The target was a STAS domain-containing protein from Streptomyces, possibly represented here by a single domain. Its site was a mostly helical surface that mixed charged and nonpolar residues, bordered by loops and a short strand.

Target sequence: MTAHPPGDGLTVTTPDRRTAHLHLSGELDHTTAEELLAAALQQIAAQPHLRDLHLDCAHVRACDPMGLSLLLALHRRTSAAGIHLHLDARPPAMDRLLTVTGTLTHLTSPPGEQGTVPAG

Starting antibody Fv: VH: QVHLVQSGSELKKPGASVKVSCKASGYFILFTAIKWVRQAPGQGLEWMGWIGLDNGETAYAQGFTGRFVFSLDTSVDTAFLEISSLKTEDTGIYYCATLFAVPASPSTGTLRYKAVWGRGTLVTVSS VL: QSVLTQPPSASGTPGQSVNISCSGSSSNIGGKSVYWYQQLPGTAPKLLIYRNDMTASGVPDRFSGSKSDTSASLAISGLRSEDEADYYCATTDLLTYTRLFGGGTKLTVL

The two are predicted to dock like this:
């Protein structure tokens, strides 16, 4: 069992070869969202049978518009690979941001069922 | 075994243009973004901005929003930096870089990060 | 304007330890993660430390980072001649989403 590191960080668990979990903490801004994207791309490359990518958001303290832009980029990459992106345990502030920007349904939709990303 | 191969040195006069290339050796689709960094002679590092490899969106640091243009040619896995209306103060080494995640340990599921840098391209602007 | 201040030089002898400081403000180091880069003479920079204290892939454990309030420090133990290089701290500018580099510290190993 891997303990979640104190402070800002990202850890990975792989319960099976179809599933990966990324455990987020801290702020999701331009820099940390790029690190998240790099971690996700590493998992996609390392697990050819990956079907479900779970982001555990319980410990995310903040998400700003640049962090959201990189989540949208991540969703495009997972969708192109036929992988379902899950945003688990989202804090209320994160839910509010995704709802106000109109991106929640898009970011949580399975591949091949998404509509276009809402403007702005 | 990821490499970023940058184009060779450039000698230019003020007012000219230059286009620096940064070619990825494999795995371009797995890169997050290409970042550009300038280093003037005898000086420190200066962040210029980045271009996202997903859709080509760009962000430029303050001071680099006019004459500096990032672009991509994904058919040859290459990022470009173009500088127009060159000034002598543009003289320096221009680096491209990207971020790559690697496993730290299989027993903990922890990832580490590695920055992959090109060797740099010297651009000299003199009368 | 945000500025990250490093001493312009530092020195040590093989086998000893050295610390390189990086001073900033609440709008950069105080609120965002600190990164450290090594630049060996004539080469591209190399990431040493990310997120204040995490060692980058391939970097020996004798390199470590720390952060307190609005300052950060890079510690190098067991100095070797190959550690002679320029060292840069970096963080994110809260207002522009761009990296802010310190001025660099030239480390000499005597």

All structures and binding effects described here were predicted by computation, and none is an experimental result. The prefixes H: and L: mark the antibody's heavy and light chains, each numbered sequentially, and target residues have no prefix. Each variant was built on and compared with the baseline, the best design up to that point.

The mutation L:R51N, in CDR-L2, was predicted to impair binding severely. The arginine had rested against G9 and E35 and formed a salt bridge with the latter. Asparagine is shorter and neutral, so loss of that pairing was a plausible cause, but the variant could not be placed reliably on the target.

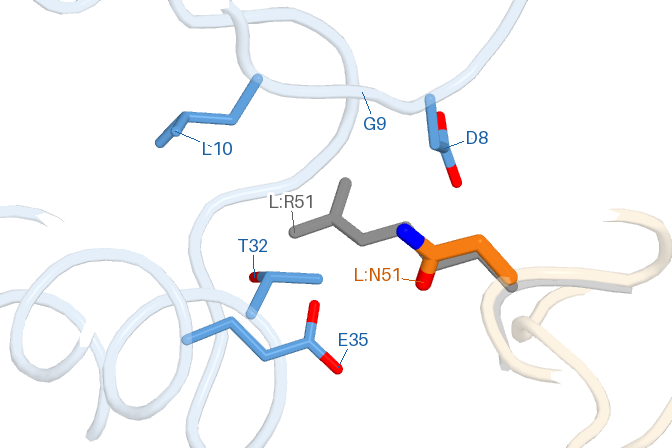
L:R51N laid onto the earlier design's pose near D8, G9 and E35, with the old side chain gray, the new one orange and target residues blue. Each close-up shows one of several predicted models, with close polar atoms joined by dashes; a bond that most other predictions lack is treated as absent in the text.

In CDR-L3, L:Y97S was predicted to be harmless, though no improvement, and the baseline stood. The tyrosine had lain against H30 and M66, whereas serine made no lasting contact. The ring's packing apparently contributed little.

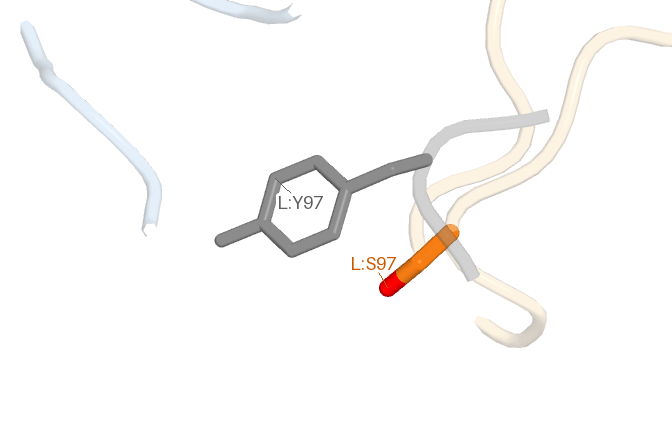
L:Y97S, with the old binder laid onto the new pose and no target residue close enough to draw.

The CDR-H3 pair H:S107P + H:L111A was predicted to improve binding and became the baseline. Serine had made no stable contact, while proline grazed V12, T14, Q43 and Q47. Leucine had packed against V12 and A39; alanine instead met L10 and formed a backbone-to-backbone hydrogen bond with it. Proline may have stiffened the loop, and the smaller alanine may have let the backbones approach, but neither mutation was tested alone.

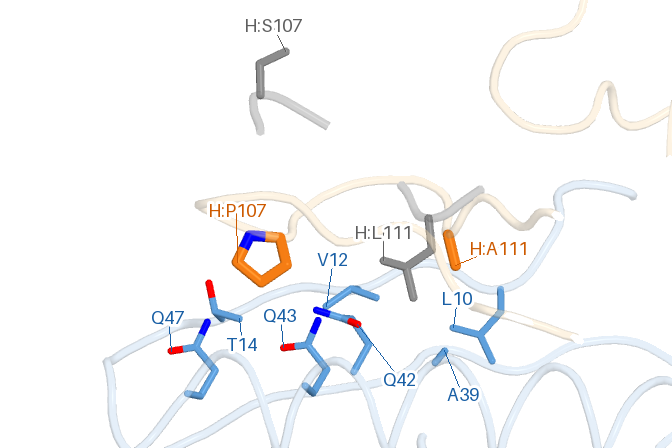
H:S107P + H:L111A with L10, V12, T14, A39, Q43 and Q47.

L:T98A, in CDR-L3, was predicted to be helpful and was carried forward. Neither residue contacted the target consistently. Elsewhere, H:D54 exchanged its salt bridge with R77 for packing against that residue. These contacts did not explain the gain.

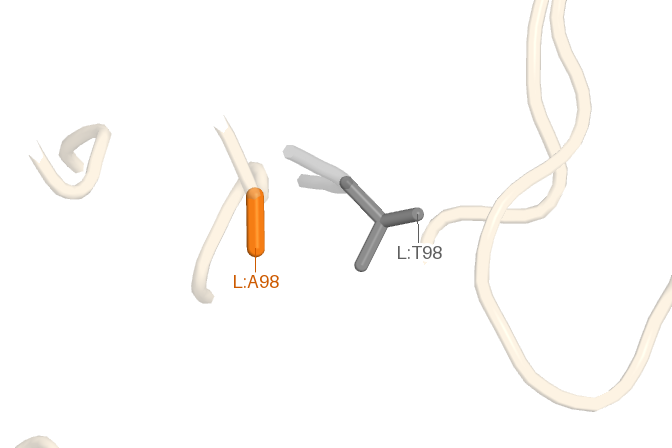
L:T98A, with no target residue close enough to draw.

With H:A33V in CDR-H1, predicted binding improved, and the mutation joined the baseline. Alanine had only brushed E34, while valine brushed L70 as well. The branched side chain may have filled spare room beside these helical residues, although such light contacts were weak evidence.

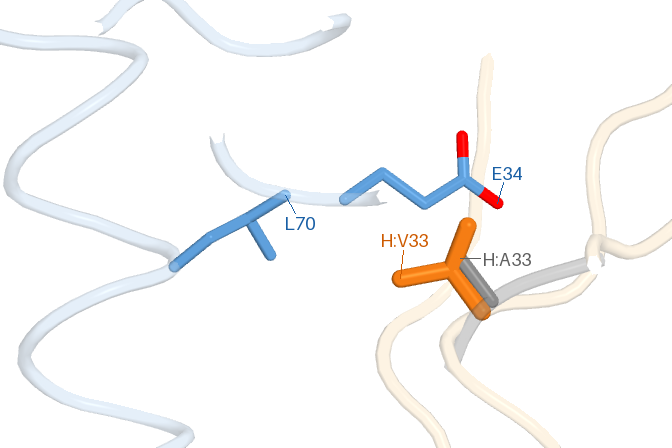
H:A33V beside E34 and L70.

H:G52L, in CDR-H2, left predicted binding about the same and was not kept. Leucine settled against L70, where glycine had offered no regular contact. H:E57 gained a hydrogen bond to S69 and H:A59 met M66, but H:W50 lost its hydrogen bond to H30 and H:D54 its packing against R77. Gains and losses may have cancelled.

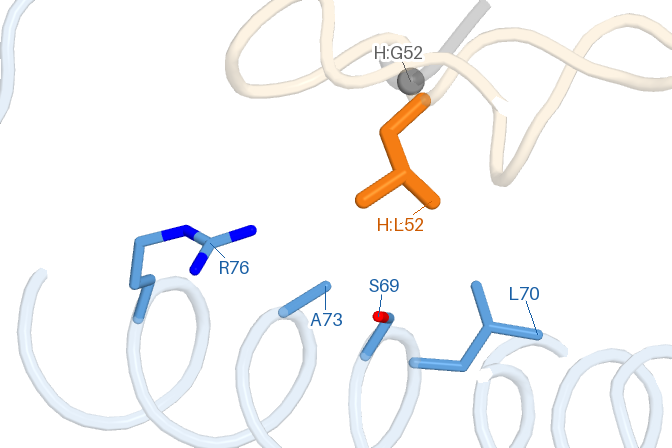
H:G52L with S69, L70, A73 and R76.

The CDR-H3 mutation H:Y113F was predicted to be neutral, so tyrosine stayed. Removing the hydroxyl removed a hydrogen bond to the E35 backbone, but the ring still covered E35 and A38 and also reached A39. L:S33 lost its hydrogen bonds to E27. The hydroxyl seemed dispensable while a ring lay against the helix.

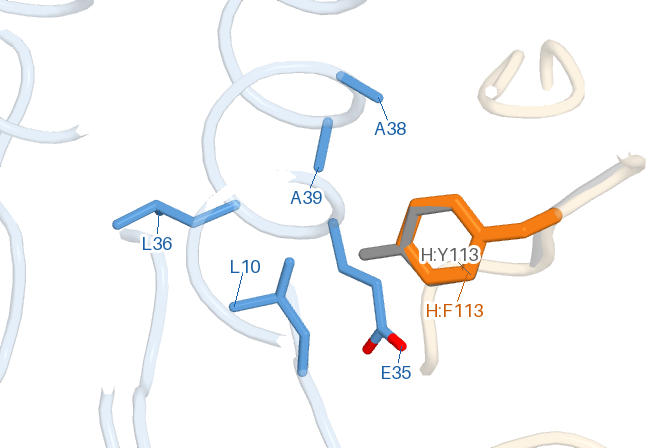
H:Y113F with L10, E35, A38 and A39.

For H:T32P, in CDR-H1, the prediction was essentially unchanged, as was the baseline. Proline kept threonine's packing against E34, L37 and A38 but could not supply its hydrogen bond to E34. New packing of H:V33 against E34 and a hydrogen bond from the H:A101 backbone to Q42 may have compensated.

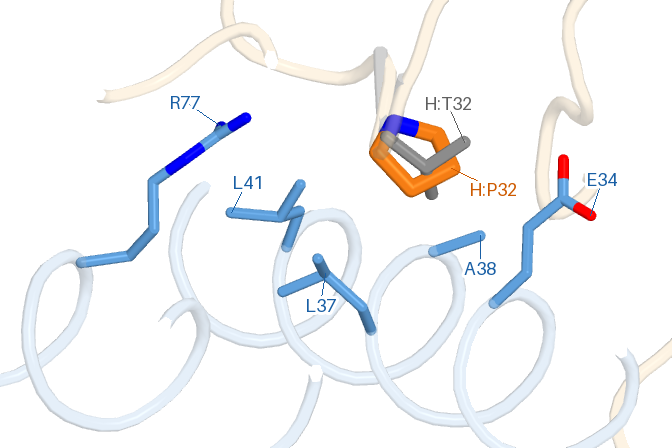
H:T32P with E34, L37, A38, L41 and R77.

L:N52E, in CDR-L2, was predicted to be harmless but was not adopted. Asparagine had scarcely reached D8, and glutamate held no target contact, which perhaps spared it repulsion from that aspartate. The hydrogen bonds between L:S33 and E27 again disappeared without evident cost.

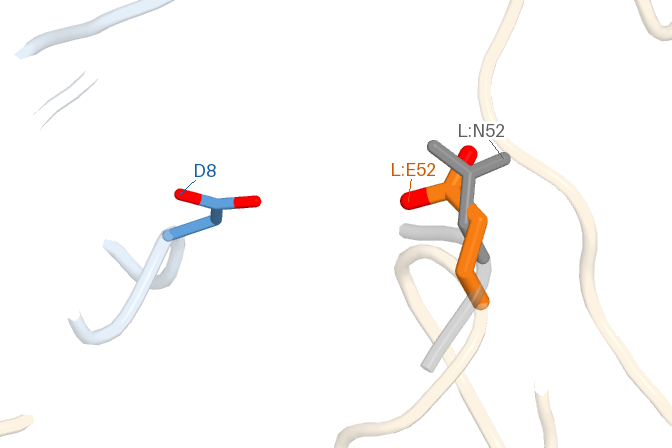
L:N52E near D8.

H:L99R, at the base of CDR-H3, was predicted to be very harmful. Leucine had fitted against E34, E35 and A38. Arginine still met both glutamates and added a salt bridge to E35, but it left A38, while L:S33 lost its bonds to E27 and L:M54 its packing against G9. The new ion pair probably could not repay the cost of fitting a long, charged group into a space suited to leucine.

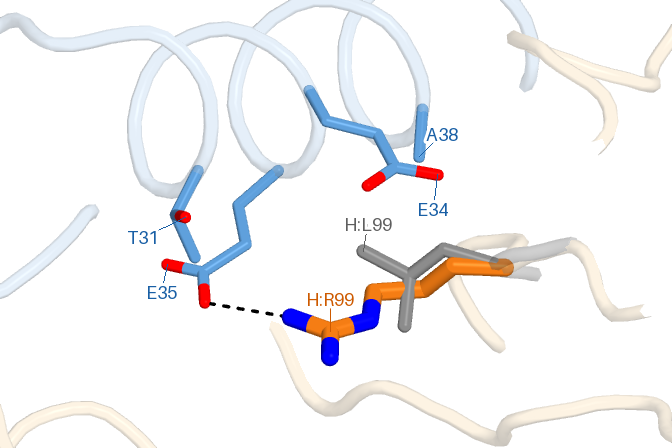
H:L99R with T31, E34, E35 and A38.

The variant L:R51L was predicted to impair binding greatly. In this baseline, arginine hydrogen-bonded to the backbones of D8 and S25, lay against D8, T32 and E35, and formed a salt bridge with E35. Leucine kept only the packing against D8 and E35. Elsewhere, H:W50 lost its hold on H30 as L:R99 packed there. Together with the asparagine result, this suggested that the position needed arginine's reach, charge and hydrogen-bond donors.

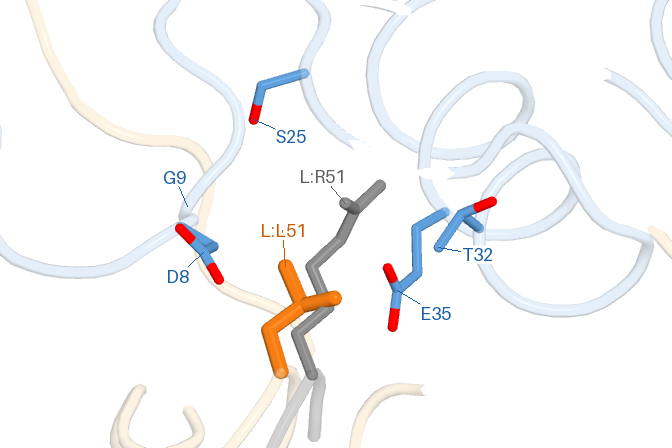
L:R51L with D8, G9, S25, T32 and E35.

Combined, H:T32P + L:G31S had no clear effect on predicted binding, and neither was retained. Proline again preserved the helix packing and gave up the hydrogen bond to E34, with the same gains at H:V33 and H:A101. In CDR-L1, serine only skimmed E27, as glycine had, which suggested a peripheral position.

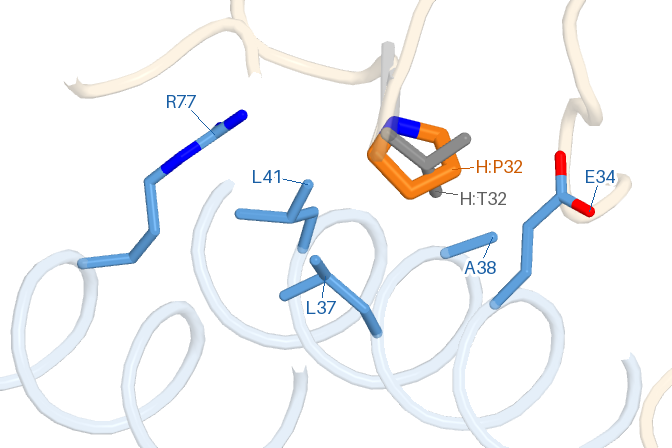
H:T32P in the paired variant, with E34, L37, A38, L41 and R77.

L:G31M was predicted to be neutral and left the baseline in place. Where glycine had brushed E27, the longer methionine brushed E27 and R61 without settling against either. H:E57 gained a hydrogen bond to S69, while L:S33 lost those to E27 and L:R51 its bond to S25. This charged edge seemed to offer a nonpolar chain little.

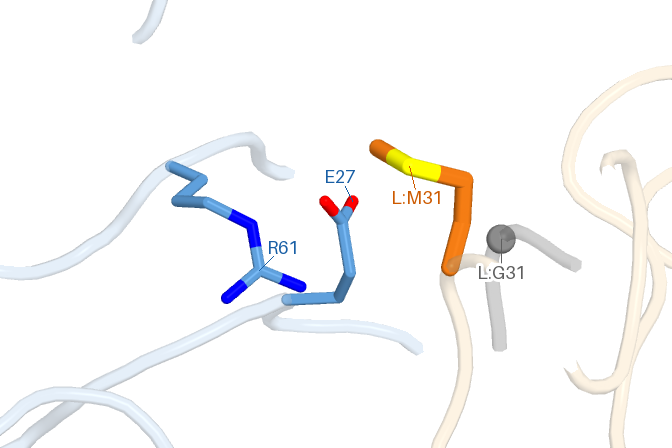
L:G31M near E27 and R61.

In CDR-H3, H:F100Y neither improved nor impaired predicted binding and was set aside. Phenylalanine had made glancing contact with A38 and Q42, and tyrosine did so only with Q42. The added hydroxyl found no hydrogen-bond partner on the target, and the bond from L:R51 to the S25 backbone was lost.

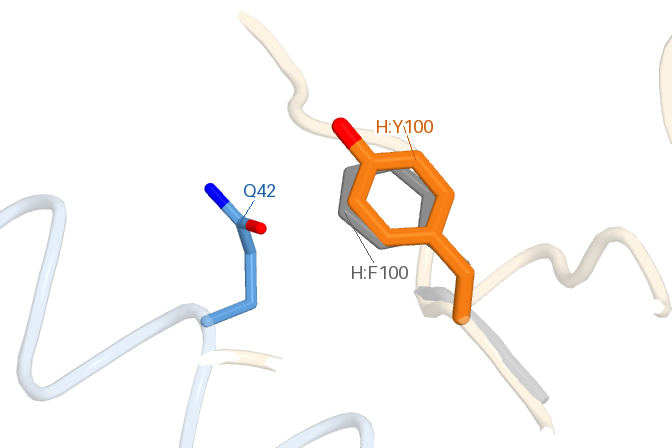
H:F100Y near Q42.

L:Y97H was predicted to be harmless, with no gain to carry forward. Tyrosine by now lay against D64, P65 and M66. Histidine kept only D64 but added a hydrogen bond to it. Since serine had also been tolerated on an earlier baseline, this position appeared to have no strong need for a large ring.

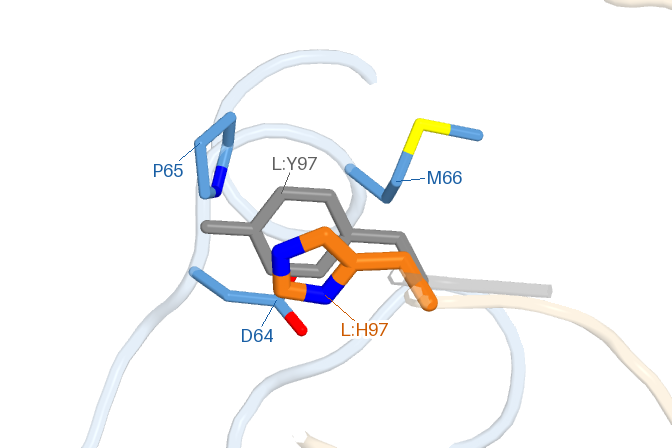
L:Y97H with D64, P65 and M66.

H:Y113N was predicted to impair binding. Asparagine lost the hydrogen bond to the E35 backbone and hardly reached E35 and A38. Other contacts shifted, with H:A101 meeting L41 and Q42 as H:P103 left Q42. Phenylalanine had lacked the same hydrogen bond without penalty, so the missing ring was the likelier cause.

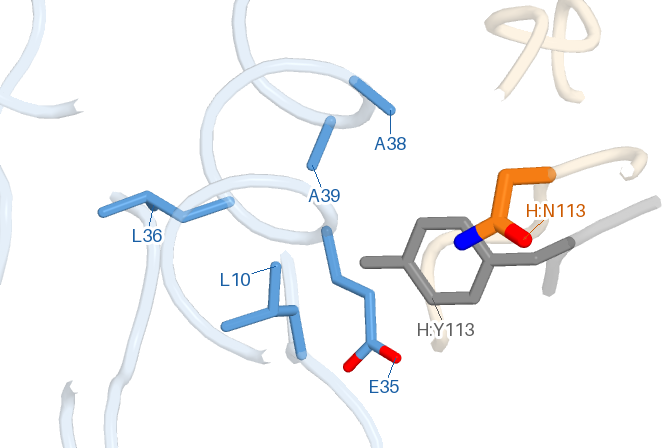
H:Y113N with L10, E35, A38 and A39.

The mutation H:L99G was predicted to be harmful. Leucine's packing against E34, E35 and A38 dwindled to faint contact with E34 and A38. H:A101 and H:A104 found new contacts, but H:T108 left T13 and T14, and H:L30 left L41. Glycine probably opened a gap and loosened the loop. Like the arginine result, this pointed to a need for moderate nonpolar bulk.

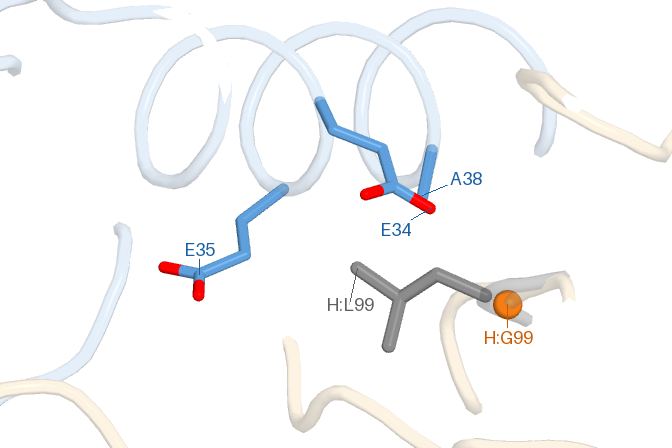
H:L99G with E34, E35 and A38.

The best design overall carried H:A33V + H:S107P + H:L111A + L:T98A. It was predicted to bind far better than the start, and its interface was modelled with confidence.

Final sequence: VH: QVHLVQSGSELKKPGASVKVSCKASGYFILFTVIKWVRQAPGQGLEWMGWIGLDNGETAYAQGFTGRFVFSLDTSVDTAFLEISSLKTEDTGIYYCATLFAVPASPPTGTARYKAVWGRGTLVTVSS VL: QSVLTQPPSASGTPGQSVNISCSGSSSNIGGKSVYWYQQLPGTAPKLLIYRNDMTASGVPDRFSGSKSDTSASLAISGLRSEDEADYYCATTDLLTYARLFGGGTKLTVL

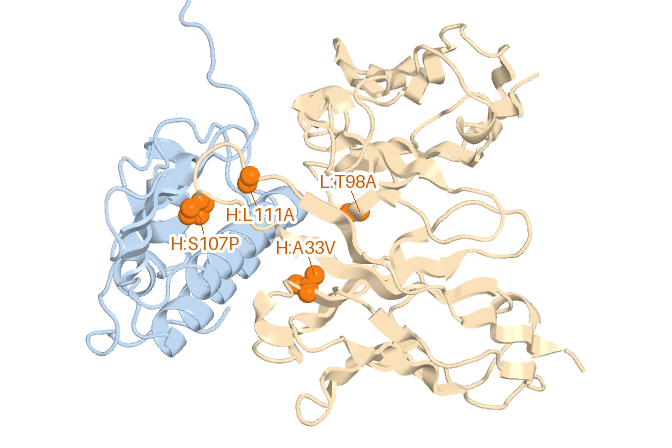
The final complex, with the target pale blue, the binder pale orange and side chains that differ from the start as orange spheres.

The predictions favored a binder centered on the target helix bearing E34, E35 and A38. The clearest preferences were arginine at L:51 to pair with E35, a nonpolar leucine at H:99, and an aromatic ring at H:113. Around them, H:K35 and L:R99 paired with E34, L:K32 with D29 and D64, and H:D54 with R76, although these positions were never varied. Proline at H:107 with alanine at H:111 was favored in a loop whose backbone bonded to L10 and V12, as were valine at H:33 and alanine at L:98, for less evident reasons.

The substitutions tried at H:32, H:52, H:100, L:31, L:52 and L:97 made little predicted difference. The changes to avoid were a shorter, neutral residue at L:51, loss of the ring at H:113, and either glycine or arginine at H:99, even though the neighboring glutamates offered a salt bridge.